# Nanobody mutations against a Priestia megaterium NTF2 family protein

The target was a nuclear transport factor 2 family protein from Priestia megaterium, possibly a single domain of it.

Target sequence: MNYLPLSIGGFFQFANDNNYKNFMGVFTKDAYVFDEKKKIKGIEAIEKWSENAIFNPNVKFKIKNYTEQGDRITVTVEVDGDFDKTDLPSPLLIDHRFKLRSGKIEELICSETKHITS

Starting nanobody, numbered sequentially rather than by an antibody scheme: QVQLVESGGGLVQAGGSLRLSCAASGATSSLFNMTWFRQAPGKEREFVAAVGLRRPETTYLPSVKGRFTISRDNAKNTVYLQMSSLKPEDTAVYYCGGFSFSLSSGGDIKTYWGQGTQVTVSS

The two are predicted to dock like this:
Amino acid sequence: MNYLPLSIGGFFQFANDNNYKNFMGVFTKDAYVFDEKKKIKGIEAIEKWSENAIFNPNVKFKIKNYTEQGDRITVTVEVDGDFDKTDLPSPLLIDHRFKLRSGKIEELICSETKHITS
Amino acid sequence: QVQLVESGGGLVQAGGSLRLSCAASGATSSLFNMTWFRQAPGKEREFVAAVGLRRPETTYLPSVKGRFTISRDNAKNTVYLQMSSLKPEDTAVYYCGGFSFSLSSGGDIKTYWGQGTQVTVSS
């Protein structure tokens, strides 16, 4: 499948481009993010989450795979940036599982991708 | 890689219409969307509209919704921005953007920009 919805593509593109303004436009007002076993709900909390998790550490994504299962799209990305990589896999792979409403991200669940040993 | 070429800009009176074109060439099969941005003097580049390349999905800046229509011709690898009911505040250089990634080339996300086309709306 060579298709990503515009909001999902925008999530990664605007993050990589440090486009803070347009990045926040990909979410619904009532969206939530589940990251590191924490639930981050609403636009204000997500904006703070994105500053801490993406923009301040200068995170850059590479898209390694994506799949659609039911009403969800999972994008597997390689993640690099200015953060402590001690005890992390190399490369660090994170699954981003998206659910959309009306073309915007309603739910994002982040989880570490399990590797099959290279 | 991908080259983007805009055309169709010009001078038009308020209330008028213009159609911008963005022709894509090169390695276009990895593009997942094409976008229009605009930049007025002394202002930041502003998102205007985007269209998905596999499905007829579009998004718009709220201030242009209902006045501008983005569309594509996949056979020509060309995206259009039909602008109507133009206002002086629409005056800007309009840029075509393309976003791509390639799974076989490490998954790098790449942004491509055209050189821009001037749109001037006089009162």
């Amino acid at each position: 499948m060579n298709y990503l919805p515009l909001s999902i593509g925008g999530f990664f593109q605007f993050a990589n481009d440090n486009n803070y303004k347009n990045f926040m436009g990909v979410f619904t007002k009532d969206a939530y993010v589940f990251d590191e076993k924490k639930k981050i709900k609403g636009i204000e909390a997500i904006e703070k989450w994105s500053e801490n998790a993406i923009f301040n550490p200068n995170v850059k994504f590479k898209i390694k795979n994506y799949t659609e299962q039911g009403d969800r799209i999972t994008v597997t990305v390689e993640v690099d940036g200015d953060f402590d990589k001690t005890d992390l896999p190399s490369p660090l792979l994170i699954d981003h599982r998206f659910k959309l409403r009306s073309g915007k991200i309603e739910e994002l669940i982040c989880s570490e991708t399990k590797h099959i040993t290279s | 890689q991908v080259q983007l070429v805009e055309s169709g800009g010009g001078l038009v009176q308020a209330g008028g219409s213009l159609r911008l074109s963005c022709a894509a060439s090169g390695a276009t099969s990895s593009l997942f969307n094409m976008t229009w941005f605009r930049q007025a003097p002394g202002k930041e580049r502003e998102f205007v509209a985007a269209v998905g390349l596999r499905r007829p999905e579009t998004t718009y800046l709220p201030s242009v919704k209902g006045r501008f229509t983005i569309s594509r011709d996949n056979a020509k690898n060309t995206v259009y921005l039909q602008m109507s009911s133009l206002k002086p505040e629409d005056t800007a250089v309009y840029y075509c953007g393309g976003f791509s990634f390639s799974l076989s080339s490490g998954g790098d996300i790449k942004t491509y920009w055209g050189q821009g086309t001037q749109v001037t709306v006089s009162s």

The structures and binding effects here are a model's predictions, presumably reasonable guesses, and none was measured.

## CDR1 and CDR3 along the target's N-terminal region

With F32Q, computed binding went up. Phe32 in CDR1 had rested on the target's Gly9, whereas glutamine lay against Tyr3 and hydrogen-bonded to the backbone of Asn2 in the target's N-terminal loop. A flexible polar side chain may suit this edge better than an aromatic ring. The backbone of framework Arg45 also gained a hydrogen bond to target Asn22. This variant became the template.

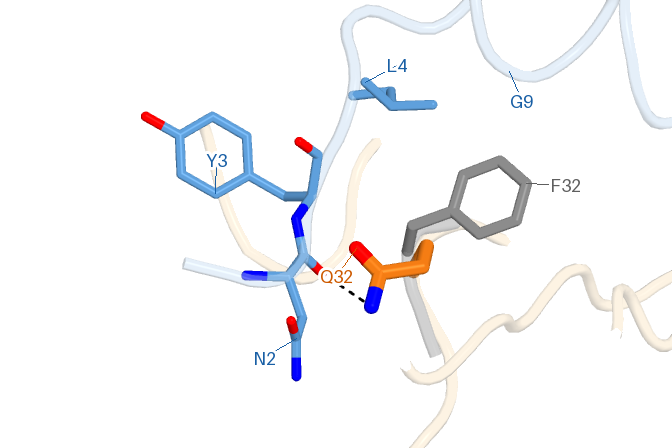
F32Q near target Asn2, Tyr3, Leu4 and Gly9, with the old side chain gray, the new one orange and target residues blue. The close-ups each come from a single predicted structure, whose polar contacts are dashed; a bond that most other predictions lack is treated as absent in the text.

F99Q was predicted to be very harmful and was dropped. Phe99 in CDR3 had covered Gly9 and Gln13 on a target helix. Glutamine kept only Gln13, and the bond from nanobody Arg45 disappeared. Glycine leaves a flat patch on a helix, which a broad ring probably covers better than a slender amide.

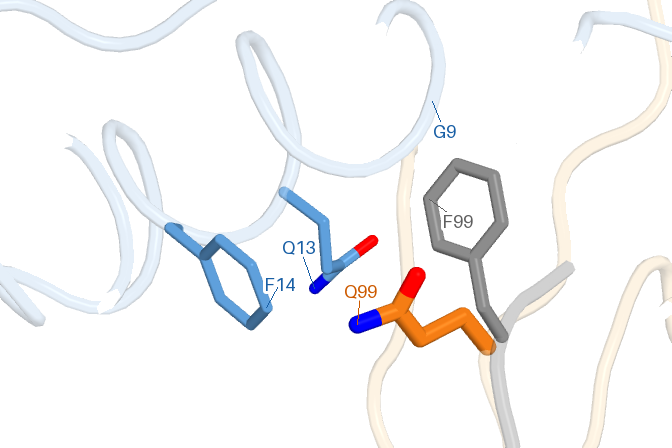
F99Q beside target Gly9, Gln13 and Phe14.

## CDR3 at the target strand

Combining Q32H with G106Q made the nanobody less likely to bind, by the model, so the template stayed. His32 still touched target Tyr3, added Leu4, and hydrogen-bonded to the target backbone at Leu4 instead of Asn2. In CDR3, Gly106 had made a backbone hydrogen bond to Lys64 on a target strand, but glutamine only grazed that lysine and Lys62. The lost bond may explain the decline, though the mutations were not separated.

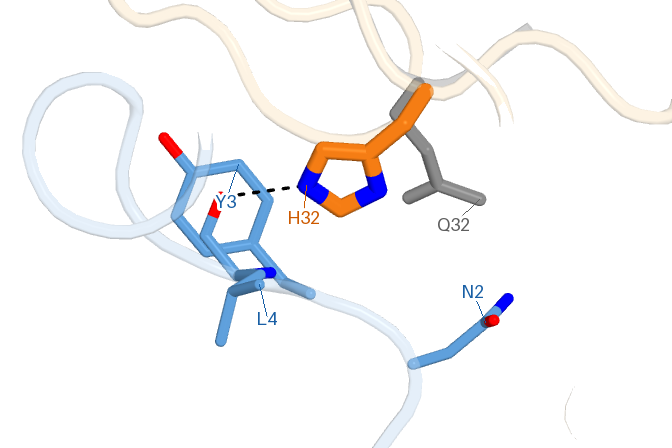
Q32H beside target Asn2, Tyr3 and Leu4.

Computed binding fell sharply for F101W with G107N, both in CDR3, and neither was kept. Trp101 retained phenylalanine's contacts with target Leu4 and Ile63 and reached Asn2. Asn107 preserved glycine's backbone pairing with target Ile63 while packing against Ile63 and Lys64. Elsewhere, nanobody Glu46 gained a salt bridge to target Lys21, but nanobody Arg45, Thr59 and Leu103 lost their contacts with target Asn22, Leu6 and Ile63, respectively. The added bulk may have shifted the whole nanobody.

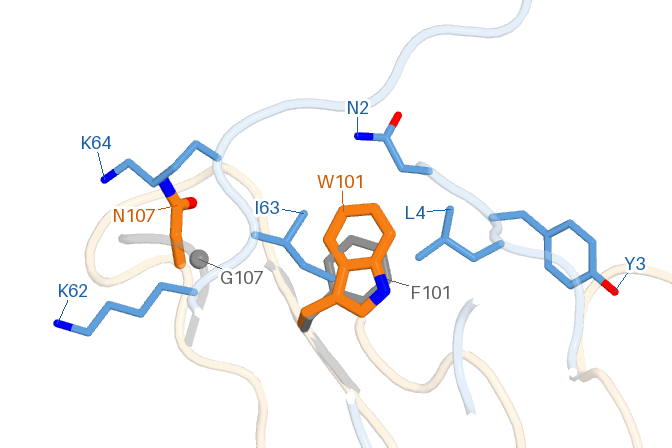
F101W and G107N near target Asn2, Leu4, Ile63 and Lys64.

G107L alone was also predicted to be very harmful and was discarded. The backbone pairing with target Ile63 vanished, nanobody Leu103 slid from target Ile63 and Lys64 to Tyr66, and the bond from nanobody Arg45 was lost. Glycine allows close approach and unusual backbone angles, and the loop probably needed one or both here.

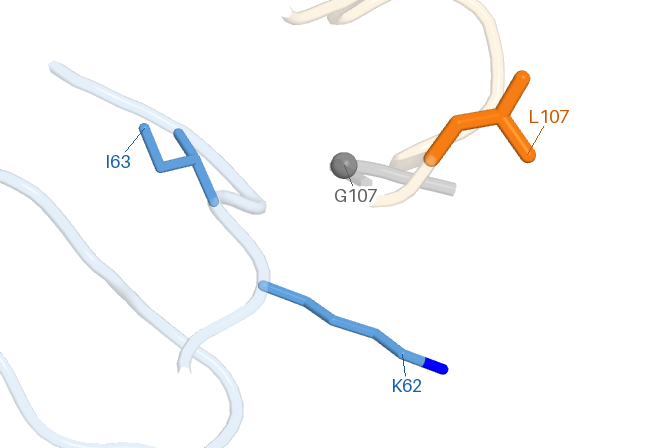
G107L beside target Lys62 and Ile63.

F101L was predicted to be helpful and gave the new template. Leucine stayed on target Ile63 but gave up Leu4, while nanobody Leu103 left target Lys64. These losses did not explain the gain, although a smaller hydrophobic side chain may have fitted more easily.

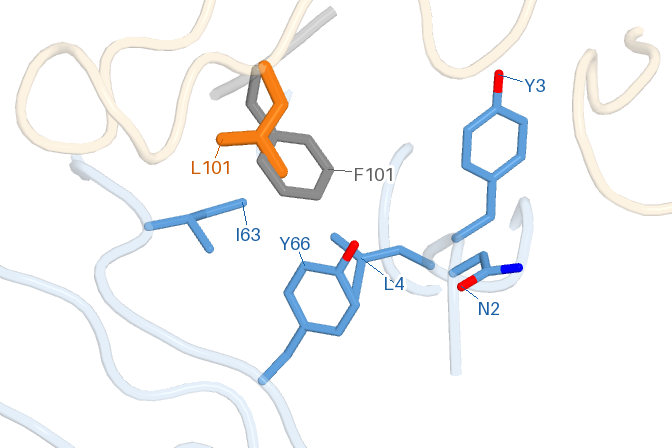
F101L among target Leu4, Ile63 and Tyr66.

## Loop residues facing the helix and strand

L31F together with F99L left the nanobody much less likely to bind, by the model, and was set aside. Position 31 in CDR1 had no stable target contact with either side chain, and Leu99 touched target Gly9 and Gln13 just as phenylalanine had. The contacts thus offered no explanation. A need for the flat ring at 99 would agree with F99Q, but L31F could have contributed.

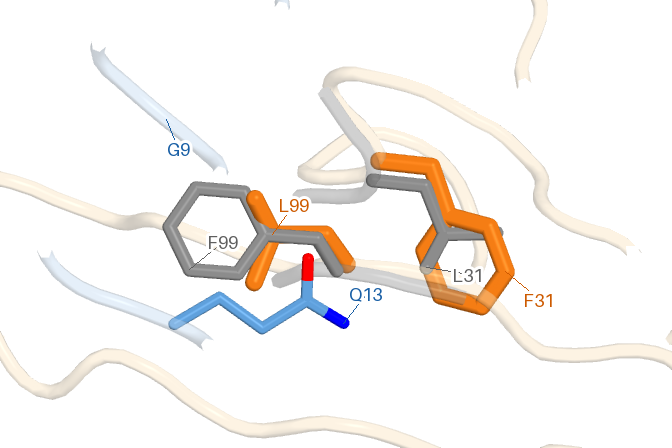
F99L and L31F, shown with target Gly9 and Gln13.

L103I was predicted to be harmless, but brought no gain and was not adopted. This CDR3 side chain moved from target Ile63 to Tyr66, apparently trading one hydrophobic contact for a comparable one.

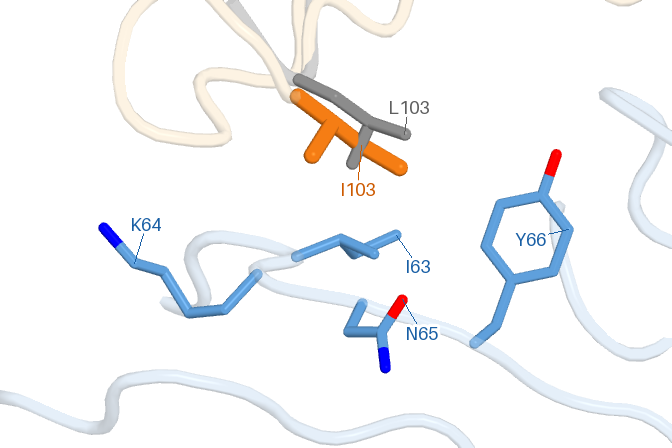
L103I along target Ile63, Lys64, Asn65 and Tyr66.

## CDR2 and the far end of CDR3

G52P with T111N sent computed binding far down, and the template was retained. Gly52 in CDR2 had skimmed target Tyr3 and Leu6, and Thr111 in CDR3 had hydrogen-bonded to target Asp17. The model could not place the variant reliably, so its contacts were unknown. Proline may have distorted CDR2, or asparagine may have failed to replace the threonine hydroxyl.

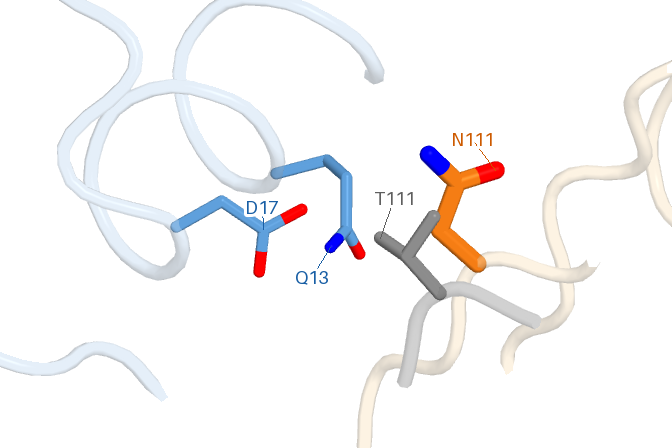
T111N near target Gln13 and Asp17.

The pair E57D and G107A was likewise predicted to be very harmful and was dropped. Glu57 in CDR2 had lain on target Pro5 and Leu6 and hydrogen-bonded to the Leu6 backbone, while nanobody Gly107 had paired with target Ile63. Again no trustworthy complex emerged. Aspartate may be too short to reach, and even alanine may crowd position 107, but neither was tested alone.

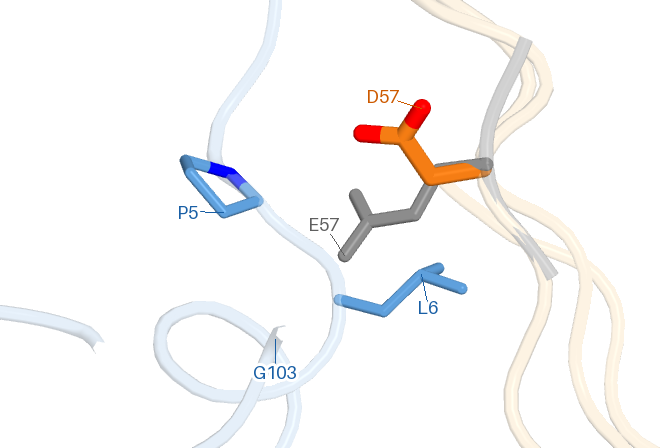
E57D near target Pro5 and Leu6, with the variant overlaid on the template's pose.

## Acidic side chains in CDR3 and CDR1

Computed binding dropped steeply with G106E, which was not kept. Despite its complementary charge, glutamate hardly met target Lys62 and Lys64. The backbone hydrogen bond to target Lys64 passed from position 106 to nanobody Ser105, and nanobody Asp108 lost its salt bridge to target Lys62. As with G106Q, replacing glycine seemed to disturb the loop's fit.

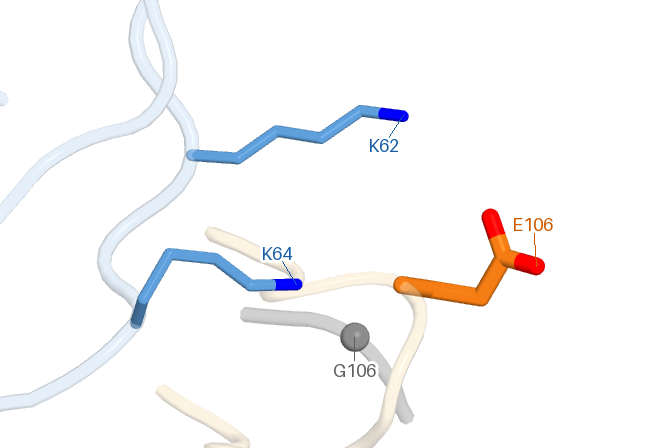
G106E beside target Lys62 and Lys64.

Q32E left computed binding about level, and the template kept glutamine. Gln32 by then rested only on target Tyr3, whereas glutamate merely brushed Leu4 and Tyr66. The earlier benefit at this position may therefore have owed more to removing phenylalanine than to a particular hydrogen bond.

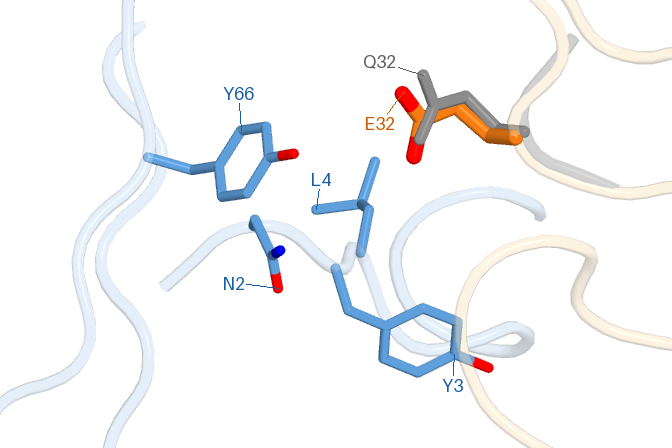
Q32E near target Asn2, Tyr3, Leu4 and Tyr66.

By the model, F99D was far less likely to bind, and it was discarded. The ring over target Gly9 and Gln13 was gone, and the variant's position on the target was uncertain. A short, charged side chain was probably a poor substitute at a site where glutamine and leucine variants had also fared badly.

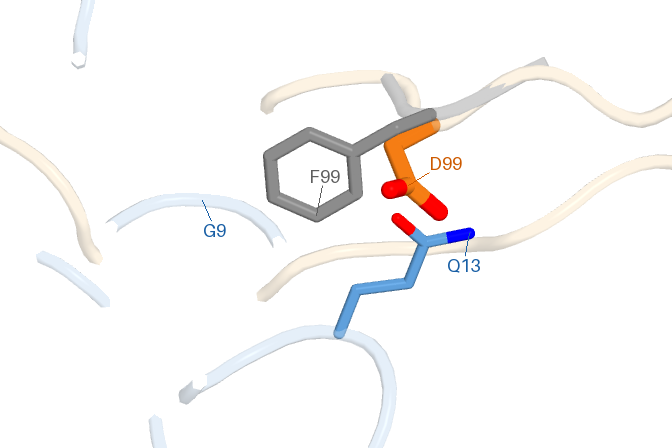
F99D near target Gly9 and Gln13, with the variant overlaid on the template's pose.

## CDR2 and CDR1 around target Tyr3 and Leu6

G52L was predicted to be harmless, without improving on the template. Leucine packed against target Tyr3 and Leu6, which glycine had only skimmed, but nanobody Arg54 lost its contact with that tyrosine. The gain and loss may have cancelled, and glycine was retained.

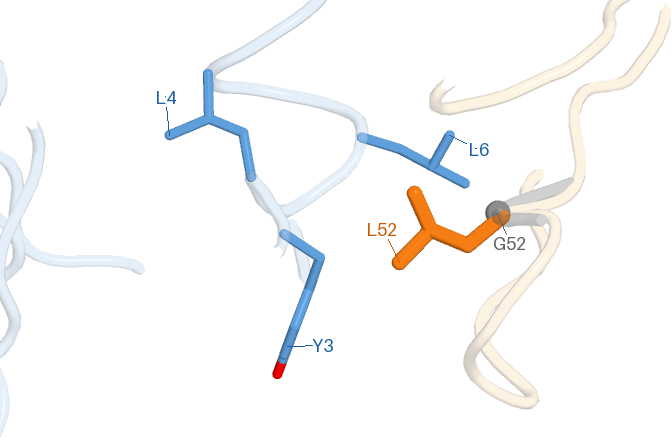
G52L beside target Tyr3, Leu4 and Leu6.

Computed binding hardly moved with R55F, so arginine stayed. Either side chain at this CDR2 position lay against target Tyr3, suggesting that the contact depended on surface more than charge.

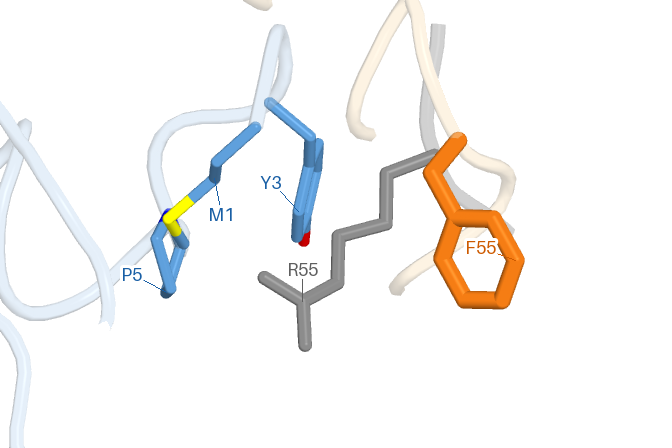
R55F near target Met1, Tyr3 and Pro5.

N33Y with G52S raised computed binding, and both entered the template. Asn33 in CDR1 had touched only target Leu6. Tyrosine extended along the target helix over Leu6, Gly9 and Gln13, hydrogen-bonding to Gln13 and the backbone of Gly9 and Gly10. Ser52 remained as marginal as glycine. Nanobody Arg54 gained a hydrogen bond to the target's Asn2 backbone, nanobody Leu101 reached target Tyr66, and nanobody Phe99 left target Gly9. The tyrosine's ring and hydroxyl offered a plausible explanation, but no variant isolated it.

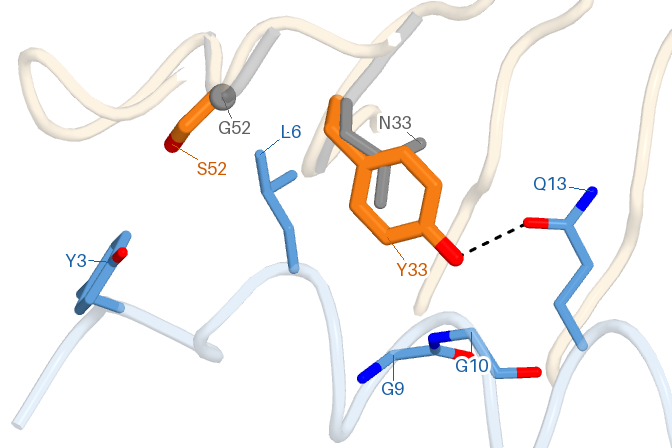
N33Y and G52S with target Tyr3, Leu6, Gly9, Gly10 and Gln13.

## CDR3 beside target Ile63 and Tyr66

L101S was predicted to be harmful and was not adopted. Leucine had packed on target Ile63 and Tyr66, while serine scarcely reached Ile63. Nanobody Gln32 gained a hydrogen bond to target Tyr66, and nanobody Ile109 shifted from target Phe12 and Asn16 to Phe61. Serine was probably too small and polar for this hydrophobic spot.

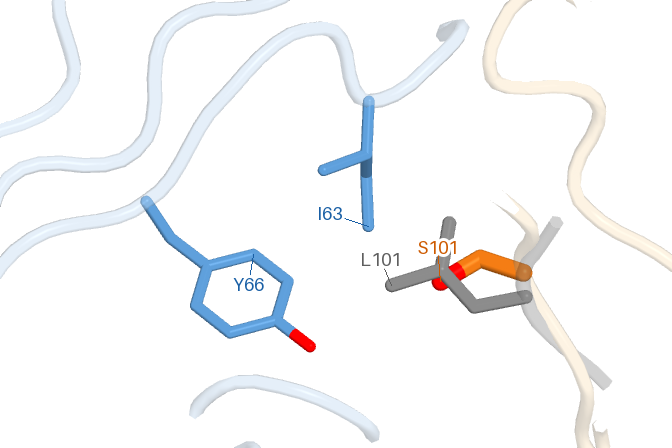
L101S beside target Ile63 and Tyr66.

## The resulting interface

The best design carried F32Q, N33Y, G52S and F101L. By the model, it was far more likely to bind than the starting nanobody, and its interface was predicted with confidence.

Final sequence: QVQLVESGGGLVQAGGSLRLSCAASGATSSLQYMTWFRQAPGKEREFVAAVSLRRPETTYLPSVKGRFTISRDNAKNTVYLQMSSLKPEDTAVYYCGGFSLSLSSGGDIKTYWGQGTQVTVSS

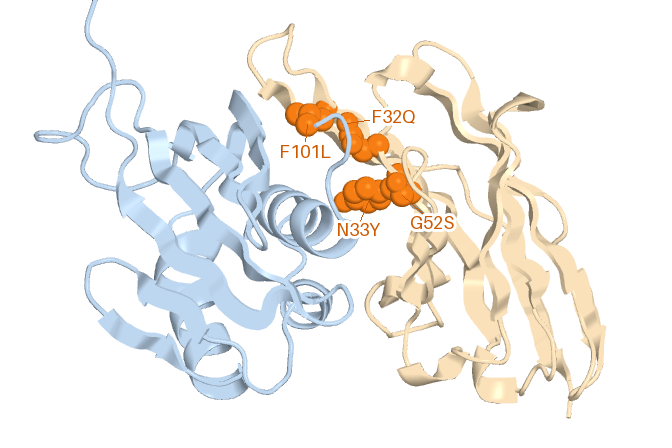
The final complex, with the target pale blue, the nanobody pale orange and side chains that differ from the start as orange spheres.

Over the target helix bearing Leu6, Gly9 and Gln13, the predictions favored aromatic nanobody residues: Phe99, and Tyr33 as tested alongside Ser52. At the target strand, they favored a medium-sized hydrophobic residue at nanobody position 101, leucine or isoleucine at 103, and glycines at 106 and 107 for backbone bonds to target Lys64 and Ile63. Nanobody position 32 did well with glutamine or glutamate, while 52 and 55 tolerated some variation.

The modelled interface also used nanobody Glu57 at target Tyr3, Pro5 and Leu6, Asp108 at target Lys62, Ile109 at target Phe12 and Ile63, and Thr111 at target Asp17. Framework Phe37 and Phe47 met target Phe14 and Asn22. None of these nanobody residues was mutated alone. The predictions argued most clearly against replacing Phe99, adding side chains at 106 or 107, and shrinking 101 to serine.